# Substitutions at the interface between a nanobody and the toxin HipA

The surface of the bacterial toxin HipA covered by this nanobody consisted mainly of helices, together with adjoining loops and a small part of a strand. Acidic, basic and amide side chains lay among small nonpolar patches.

Target sequence: MVVNALAVGCGLNVAATQARKFASDHHCFMVRRFDRTDAGQRLHFASAMTLTRHQDGDDYSTGVSYLELAEVLIRNGAQTKADLQELWSRIVFNILVFNSDDHLRNHGFILVPGKGWRLSEAYDINPVPRADGLKLNITEADNALDMELAREVAEYFRLKLTDADEIIASFRGIVSQWRTIADSLTLPYREQEQMAEAFRCAM

Starting nanobody sequence: QLQLVESGGGLVQAGGSMRLSCAASGSIRIRKNGWHRQAPGKQRELVAAIRLDNTIYDDSVKGRFTISRDNTKNTVYLQMNSLKVEDTAVYYCARLRSLSSGVAEYWGQGTQVTVSS

Here is the predicted structure of the unmutated complex.
């Protein structure tokens, strides 16, 4: 709730609500929101596991990285530059809110016939404040919750360093105001104190 | 809170040109901005979007319309060339959540563009 509002405030392409889970498959959670047009036409969704040829459970420890997601967009993207810039912005946000449990299954793509794959809406954003790293590597081998790593790869995601630095600064400013958002959502003080550690990198 | 104010609409002959402007009350540089249009009796549709140096256009306007911005004035532009009667619509400036789907967080009031034959 607070984190989703922060993601919207940062301008990320996230689902307006995250409350819908299906018991059997998280990939299918997004089908009703991403895989249909306004006219109800079915869109083809594929998970990042499928397009990167990984299995559920593969993560940083087996060498899996956000760079592999970027490679899908580089090779077969319908909106390559736009989606690379969006994906990189999500990495920045994940660091700032400790969404460290961002597994491959949390990423998906939508096929645009005749044009290629687009990055789906972001879903399942949940802070895990006690984690010591991301589930996916930011570089080829480093999964640290470290903004300098995100900055190091920015040009691979087709962002100039000046643009990347402005995005980091803007997101940090928004996330640092998380208590204002929590207050506006009438979140009790005790619950706010339980969340506070997740936002320490923005403070 | 964010204010988006369109200007530049009006009447133009088919084959003519027009430039729309959208002044934003806050910074636009790293944000997703765009133009939608709504023809009479139709749904509002995304026409063009911009973020940083990336631009996206609906197929019906590619090669004729150009989205651009001036970050120092916090202003987004839509240059419309080779206008067709089918381009007649109310044009809306928008702050977008998604460049491709056109989901918007904030809208301007809209400006009428009428293309006469």
């Amino acid at each position: 709730m607070v984190v989703n509002a922060l993601a919207v405030g940062c301008g990320l392409n996230v689902a307006a609500t995250q409350a819908r889970k299906f018991a059997s498959d998280h990939h299918c959670f997004m089908v009703r929101r991403f895989d249909r047009t306004d006219a109800g036409q079915r869109l083809h969704f594929a998970s990042a596991m499928t397009l990167t040829r990984h299995q559920d459970g593969d993560d940083y420890s087996t060498g899996v990285s956000y760079l592999e997601l970027a490679e899908v967009l580089i090779r077969n993207g319908a909106q390559t530059k736009a989606d690379l810039q969006e994906l990189w912005s999500r990495i920045v946000f994940n660091i700032l809110v400790f969404n460290s449990d961002d597994h491959l299954r949390n990423h998906g793509f939508i096929l645009v016939p005749g044009k290629g794959w687009r990055l789906s809406e972001a879903y399942d954003i949940n802070p895990v404040p006690r984690a010591d790293g991301l589930k996916l590597n930011i570089t080829e081998a480093d999964n640290a919750l470290d903004m300098e790593l995100a900055r190091e790869v920015a040009e691979y995601f087709r962002l100039k360093l000046t643009d990347a630095d402005e995005i980091i600064a803007s997101f940090r400013g928004i996330v640092s105001q998380w208590r204002t958002i929590a207050d506006s959502l009438t979140l009790p003080y005790r619950e706010q104190e339980q969340m506070a550690e997740a936002f320490r990198c923005a403070m | 809170q964010l204010q988006l104010v369109e200007s530049g609409g009006g009447l133009v002959q088919a084959g003519g040109s027009m430039r729309l402007s959208c002044a934003a009350s806050g910074s636009i540089r790293i944000r997703k901005n765009g133009w939608h249009r709504q023809a009479p009796g139709k749904q509002r549709e995304l026409v063009a979007a911009i973020r940083l140096d990336n631009t996206i256009y609906d197929d019906s306007v590619k090669g004729r319309f150009t989205i651009s911005r001036d970050n120092t004035k916090n202003t987004v532009y839509l240059q419309m060339n080779s206008l067709k009667v089918e381009d007649t619509a109310v044009y809306y400036c928008a702050r977008l959540r998604s460049l491709s789907s056109g989901v918007a967080e904030y809208w301007g009031q809209g400006t009428q563009v009428t293309v006469s034959s």

All structures and effects on binding described here were computed by a prediction model, not measured in a laboratory. Residues are numbered sequentially along each chain rather than by an antibody scheme. Each mutant was made from the best design so far and compared with it.

## Contacts across the three CDR loops

S100K replaced Ser100 in CDR3, which formed a hydrogen bond with target Arg118. Predicted affinity was much lower. The mutant could not be placed reliably on HipA, possibly because lysine brought a positive charge close to the arginine.

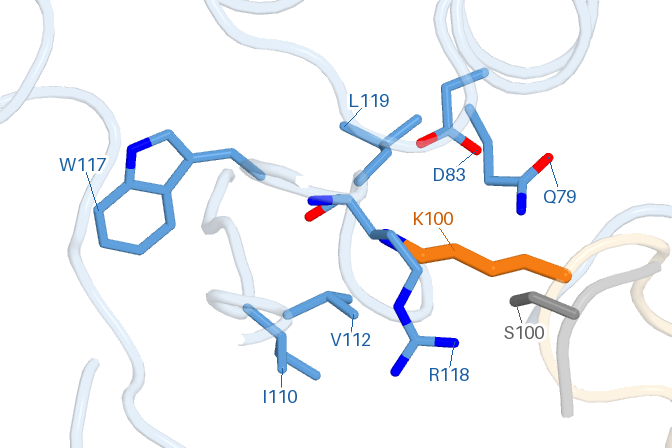
S100K laid onto the earlier pose, with the old side chain gray, the new one orange and target residues, including Gln79, Asp83 and Arg118, blue. Dashes in these pictures mark polar contacts in a single prediction; the text goes by what most predictions agree on, which may be fewer bonds.

I30L and L52F together changed Ile30 in CDR1, which rested against target Glu166 and Ile167, and Leu52 in CDR2, which touched target Asp163. The mutant was predicted to bind far worse. Its position was uncertain; altered branching or added bulk may have spoiled the fit against this helix, but neither substitution was tested alone.

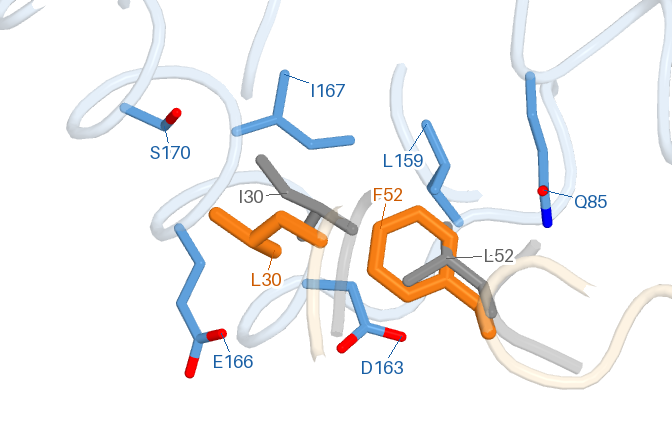
I30L and L52F with target Asp163, Glu166 and Ile167.

D53E was paired with R97L. Asp53 in CDR2 formed a salt bridge with target Lys81 and a hydrogen bond with Gln85, while Arg97 in CDR3 lay against target Asn13 and hydrogen-bonded to the Val14 backbone. The predicted effect was strongly negative, and no dependable complex emerged. Glutamate keeps the charge but reaches farther, and a leucine side chain cannot form hydrogen bonds, so either could have been responsible.

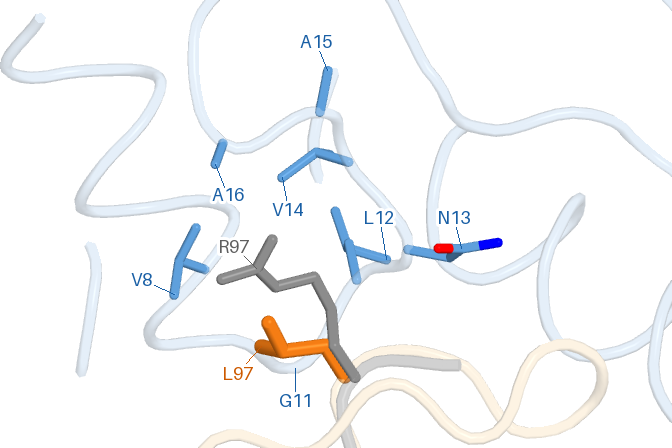
R97L laid onto the earlier pose, near target Asn13 and Val14.

R29N removed a CDR1 arginine that formed salt bridges with target Asp163 and Glu166. Predicted affinity was far lower, with no well-defined binding mode. A short, neutral amide probably could not replace a long, positive side chain over this acidic patch.

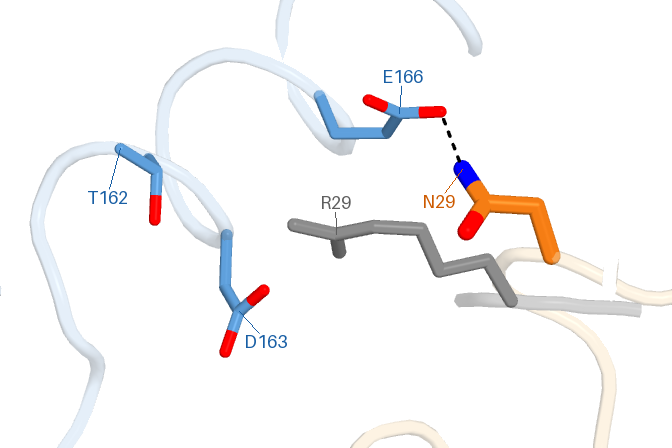
R29N with target Thr162, Asp163 and Glu166.

L99V shortened Leu99 in CDR3, which only grazed target Ala82. The mutant was predicted to bind worse, and its placement was unreliable. So marginal a contact did not explain the loss.

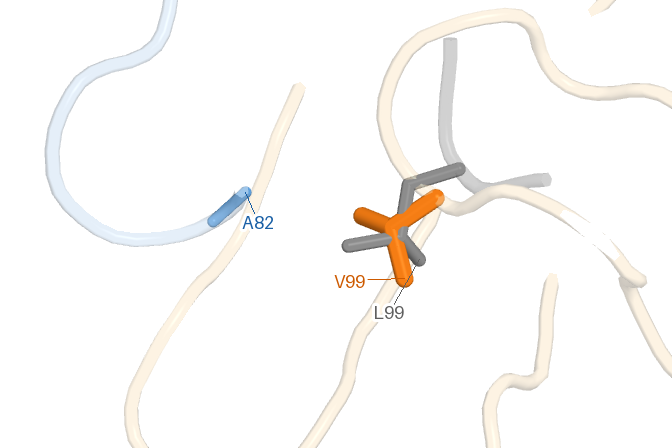
L99V beside target Ala82.

## CDR2 and the helix around target Gln85

R51H and D53W replaced Arg51, which hydrogen-bonded to target Ser89, and Asp53, the partner of target Lys81 and Gln85. The predicted effect was strongly negative. No trustworthy structure resulted. Exchanging a salt bridge for a bulky ring was a plausible cause, although the histidine may also have contributed.

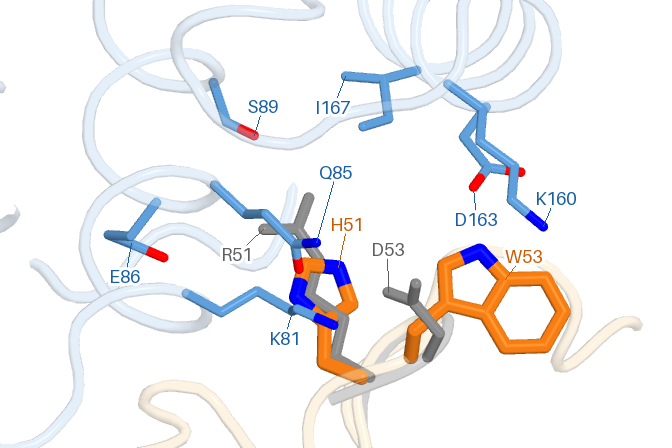
R51H and D53W laid onto the earlier pose, with target Lys81, Gln85 and Ser89.

N54G removed the side chain of Asn54, which sat against target Lys81 and Ala82. Predicted affinity was much lower, and the nanobody's orientation was unresolved. Glycine presumably gave up that packing and may have loosened the loop.

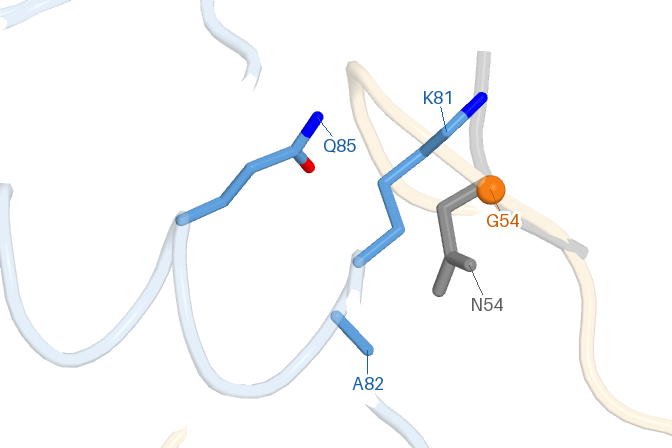
N54G laid onto the earlier pose, with target Lys81, Ala82 and Gln85.

N54D kept the shape of the same asparagine but added a negative charge near target Lys81. This mutant was also predicted to bind far worse, and its contacts could not be assigned. The neighbouring lysine evidently did not ensure a useful salt bridge; the neutral amide, which can donate hydrogen bonds, may have mattered.

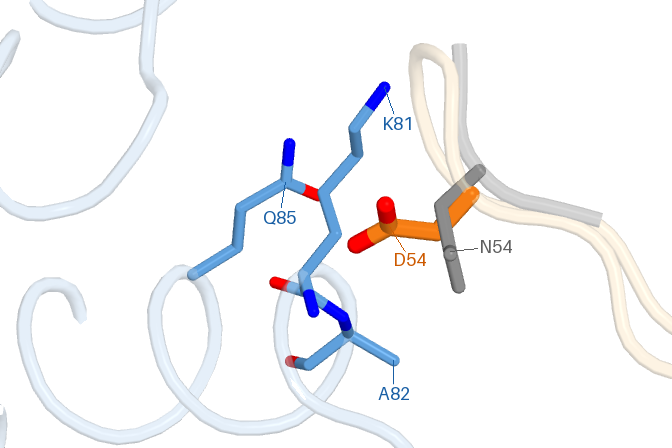
N54D laid onto the earlier pose, with target Lys81, Ala82 and Gln85.

R29H and N54F put rings in place of the arginine paired with target Asp163 and Glu166 and the asparagine beside target Lys81 and Ala82. Predicted affinity was lower, again without a reliable pose. Loss of the salt bridges may have contributed, but the contacts did not explain why the penalty was milder than for R29N.

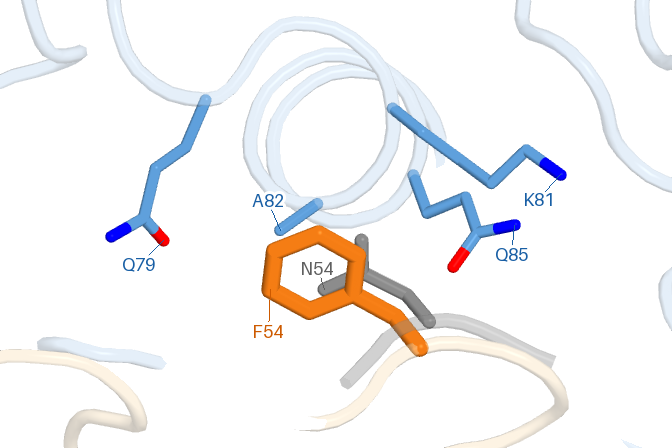
N54F with target Gln79, Lys81, Ala82 and Gln85.

## Side chains of CDR3 and CDR2

S100Y, still made from the starting design, replaced the serine bonded to target Arg118. The predicted effect was positive, and the mutant became the best design so far. Tyr100 packed against target Gln79 and Arg118 and hydrogen-bonded to Asp83. Unlike lysine, it offered a broad, uncharged surface and kept a hydroxyl group, which probably suited this polar site.

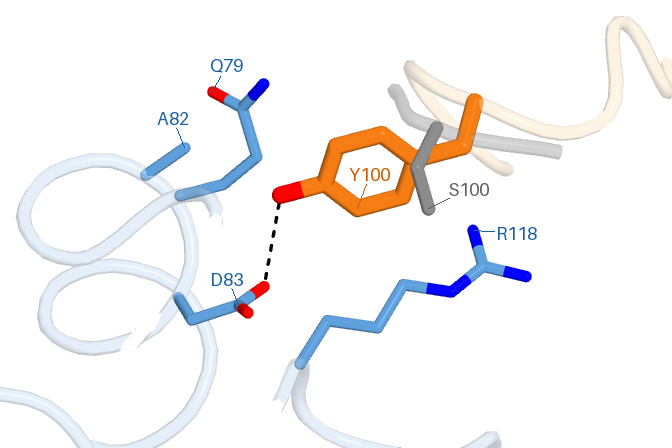
S100Y with target Gln79, Asp83 and Arg118.

R97Y changed Arg97, which in this background lay against target Asn13. The mutant was predicted to bind much worse and had no clear position on the target. Together with the earlier mutant containing R97L, this suggested that the target loop favored arginine's flexible reach and polar tip.

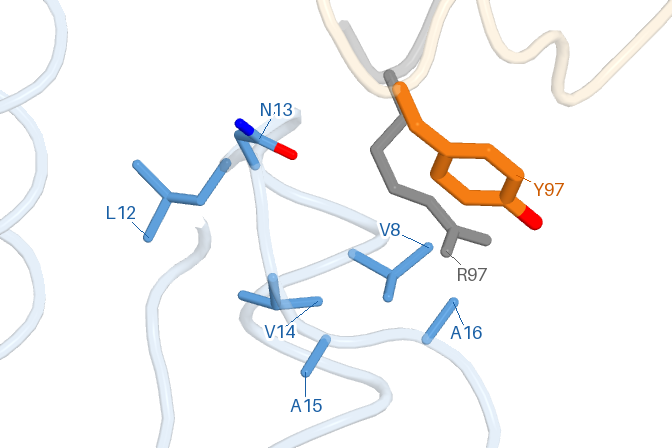
R97Y with target Leu12, Asn13 and Val14.

R51W replaced the CDR2 arginine that hydrogen-bonded to target Ser89. Predicted affinity was higher, and the substitution was carried forward with S100Y. Trp51 lay across target Ala82, Gln85 and Glu86, and covering this helix face probably outweighed the lost bond. Elsewhere, binder Leu52 gained contact with target Gln85, binder Glu105 reached target Val8, and binder Asp53 added a backbone hydrogen bond with target Lys81, against which binder Asn54 no longer packed.

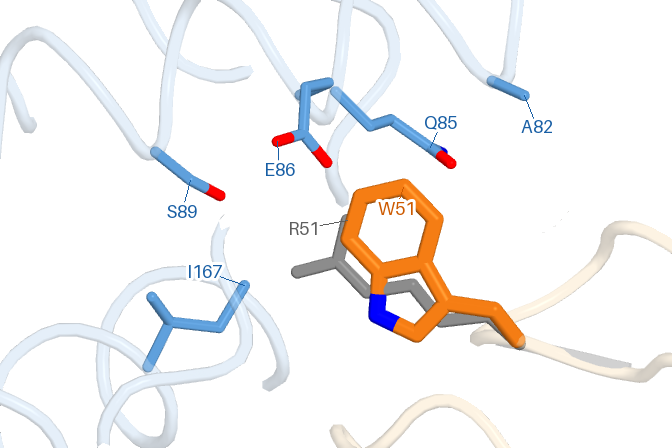
R51W with target Ala82, Gln85, Glu86 and Ser89.

S98Y enlarged Ser98 in CDR3, which made only glancing contact with target Asn13. The predicted effect was negative. Tyr98 packed against Asn13 and hydrogen-bonded to the target Val14 backbone, while binder Arg29 gained a bond to target Thr162. However, binder Tyr100 traded packing on target Arg118 for Ala82, and binder Glu105 lost target Val8. The local gain may have come at the expense of the fit elsewhere.

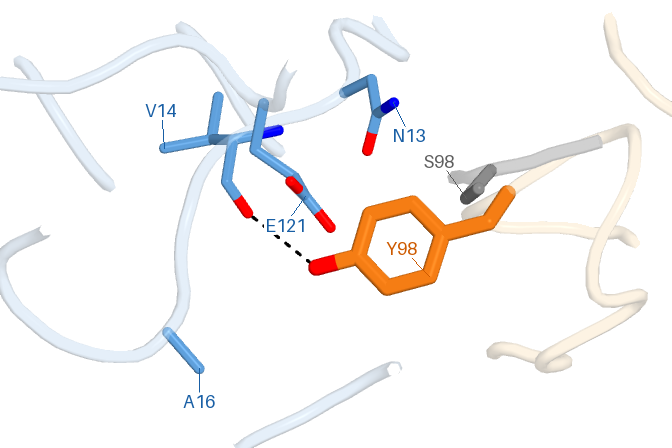
S98Y with target Asn13, Val14 and Ala16.

## The target's N-terminal segment and the CDR2 edge

R31F and I56Y were introduced together. Arg31 in CDR1 hydrogen-bonded to the backbone of target Gly9, whereas Ile56 in CDR2 by then had no persistent contact. The mutant was predicted to bind better, and both substitutions were retained. Phe31 packed against target Cys10 and Gly11, while Tyr56 found no steady partner. Binder Arg97 regained contact with target Asn13, and binder Arg29 lost its salt bridge to target Glu166. A ring lying against small residues seemed the likelier source of the gain, but no mutant separated the two substitutions.

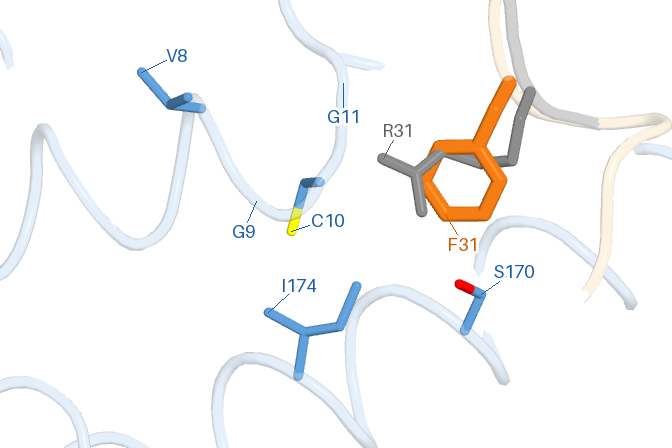
R31F with target Gly9, Cys10 and Gly11.

N54Y replaced Asn54, which now touched target Ala82 and hydrogen-bonded to Gln85. Predicted affinity was much lower. Tyr54 kept the Ala82 contact but bonded to target Gln79 instead. Binder Arg29 recovered its bridge to target Glu166 and binder Tyr100 reached target Val112, yet binder Phe31 lost target Gly11 and binder Asp53 lost its backbone bond with target Lys81. As with the other replacements here, a compact, neutral amide appeared to fit better.

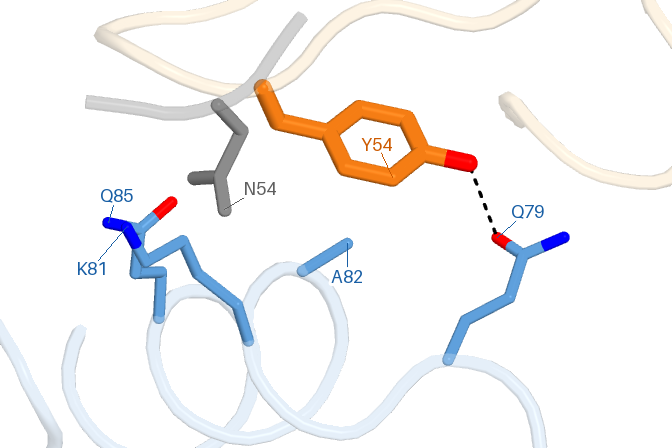
N54Y with target Gln79, Lys81, Ala82 and Gln85.

E105M changed the CDR3 glutamate resting on target Val8. The predicted effect was negative. Met105 kept that contact, and binder Asn54 gained a hydrogen bond to the target Ala82 backbone, but binder Phe31 no longer touched target Gly11. The more hydrophobic side chain found no new partner and may have disturbed nearby packing.

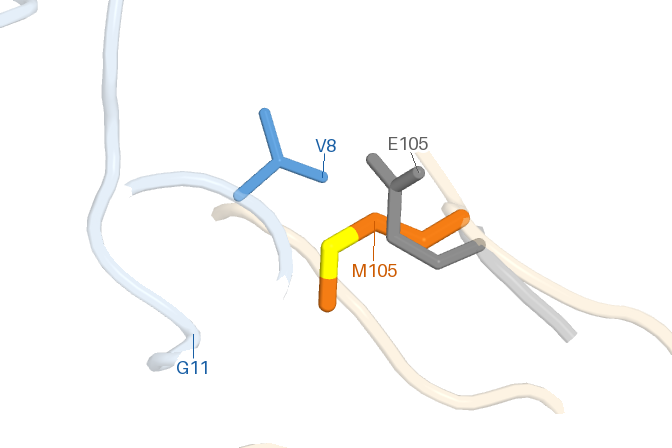
E105M with target Val8 and Gly11.

K32S shortened Lys32 in CDR1, which hydrogen-bonded to the target Gly11 backbone and formed a salt bridge with Glu86. The mutant was predicted to bind far worse, and no credible complex was obtained. Serine presumably lacked the reach and charge to link these two parts of HipA.

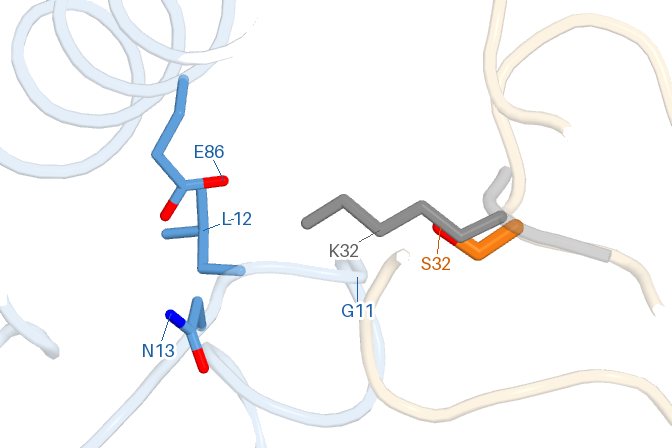
K32S with target Gly11 and Glu86.

## The whole interface

The best design overall carried R31F, R51W, I56Y and S100Y. Its predicted affinity was much higher than that of the starting nanobody, and its interface was modelled with confidence.

Final nanobody sequence: QLQLVESGGGLVQAGGSMRLSCAASGSIRIFKNGWHRQAPGKQRELVAAIWLDNTYYDDSVKGRFTISRDNTKNTVYLQMNSLKVEDTAVYYCARLRSLYSGVAEYWGQGTQVTVSS

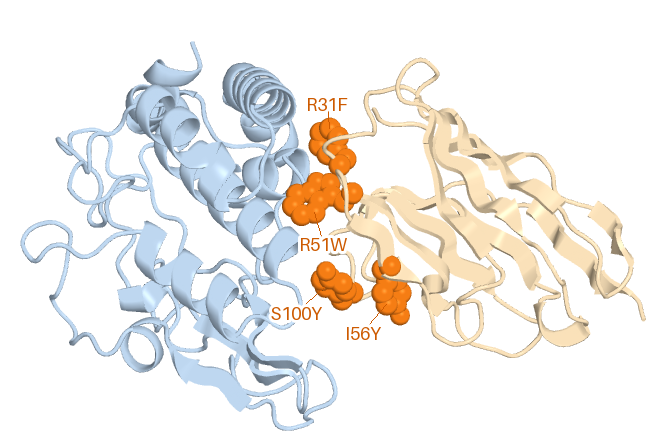
The final complex, with HipA pale blue, the nanobody pale orange and the side chains that differ from the start as orange spheres.

The predictions favored long, positive side chains at binder positions 29 and 32, facing target Asp163 and Glu86, respectively. They also favored asparagine at 54 beside target Ala82 and Gln85, and arginine at 97 against target Asn13. Binder Asp53, paired with target Lys81, and the aliphatic binder residues Ile30 and Leu52 appeared worth keeping, although they were changed only in combinations.

Around these contacts, the predictions favored aromatic rings at particular binder positions: tryptophan at 51 across the helix bearing target Gln85, tyrosine at 100 beside target Gln79 and, less certainly, phenylalanine at 31 over target Cys10 and Gly11. They disfavored tyrosine at 54, 97 or 98, glycine or aspartate at 54, lysine at 100, valine at 99 and methionine at 105, as well as short, neutral replacements for the positive side chains at 29 and 32.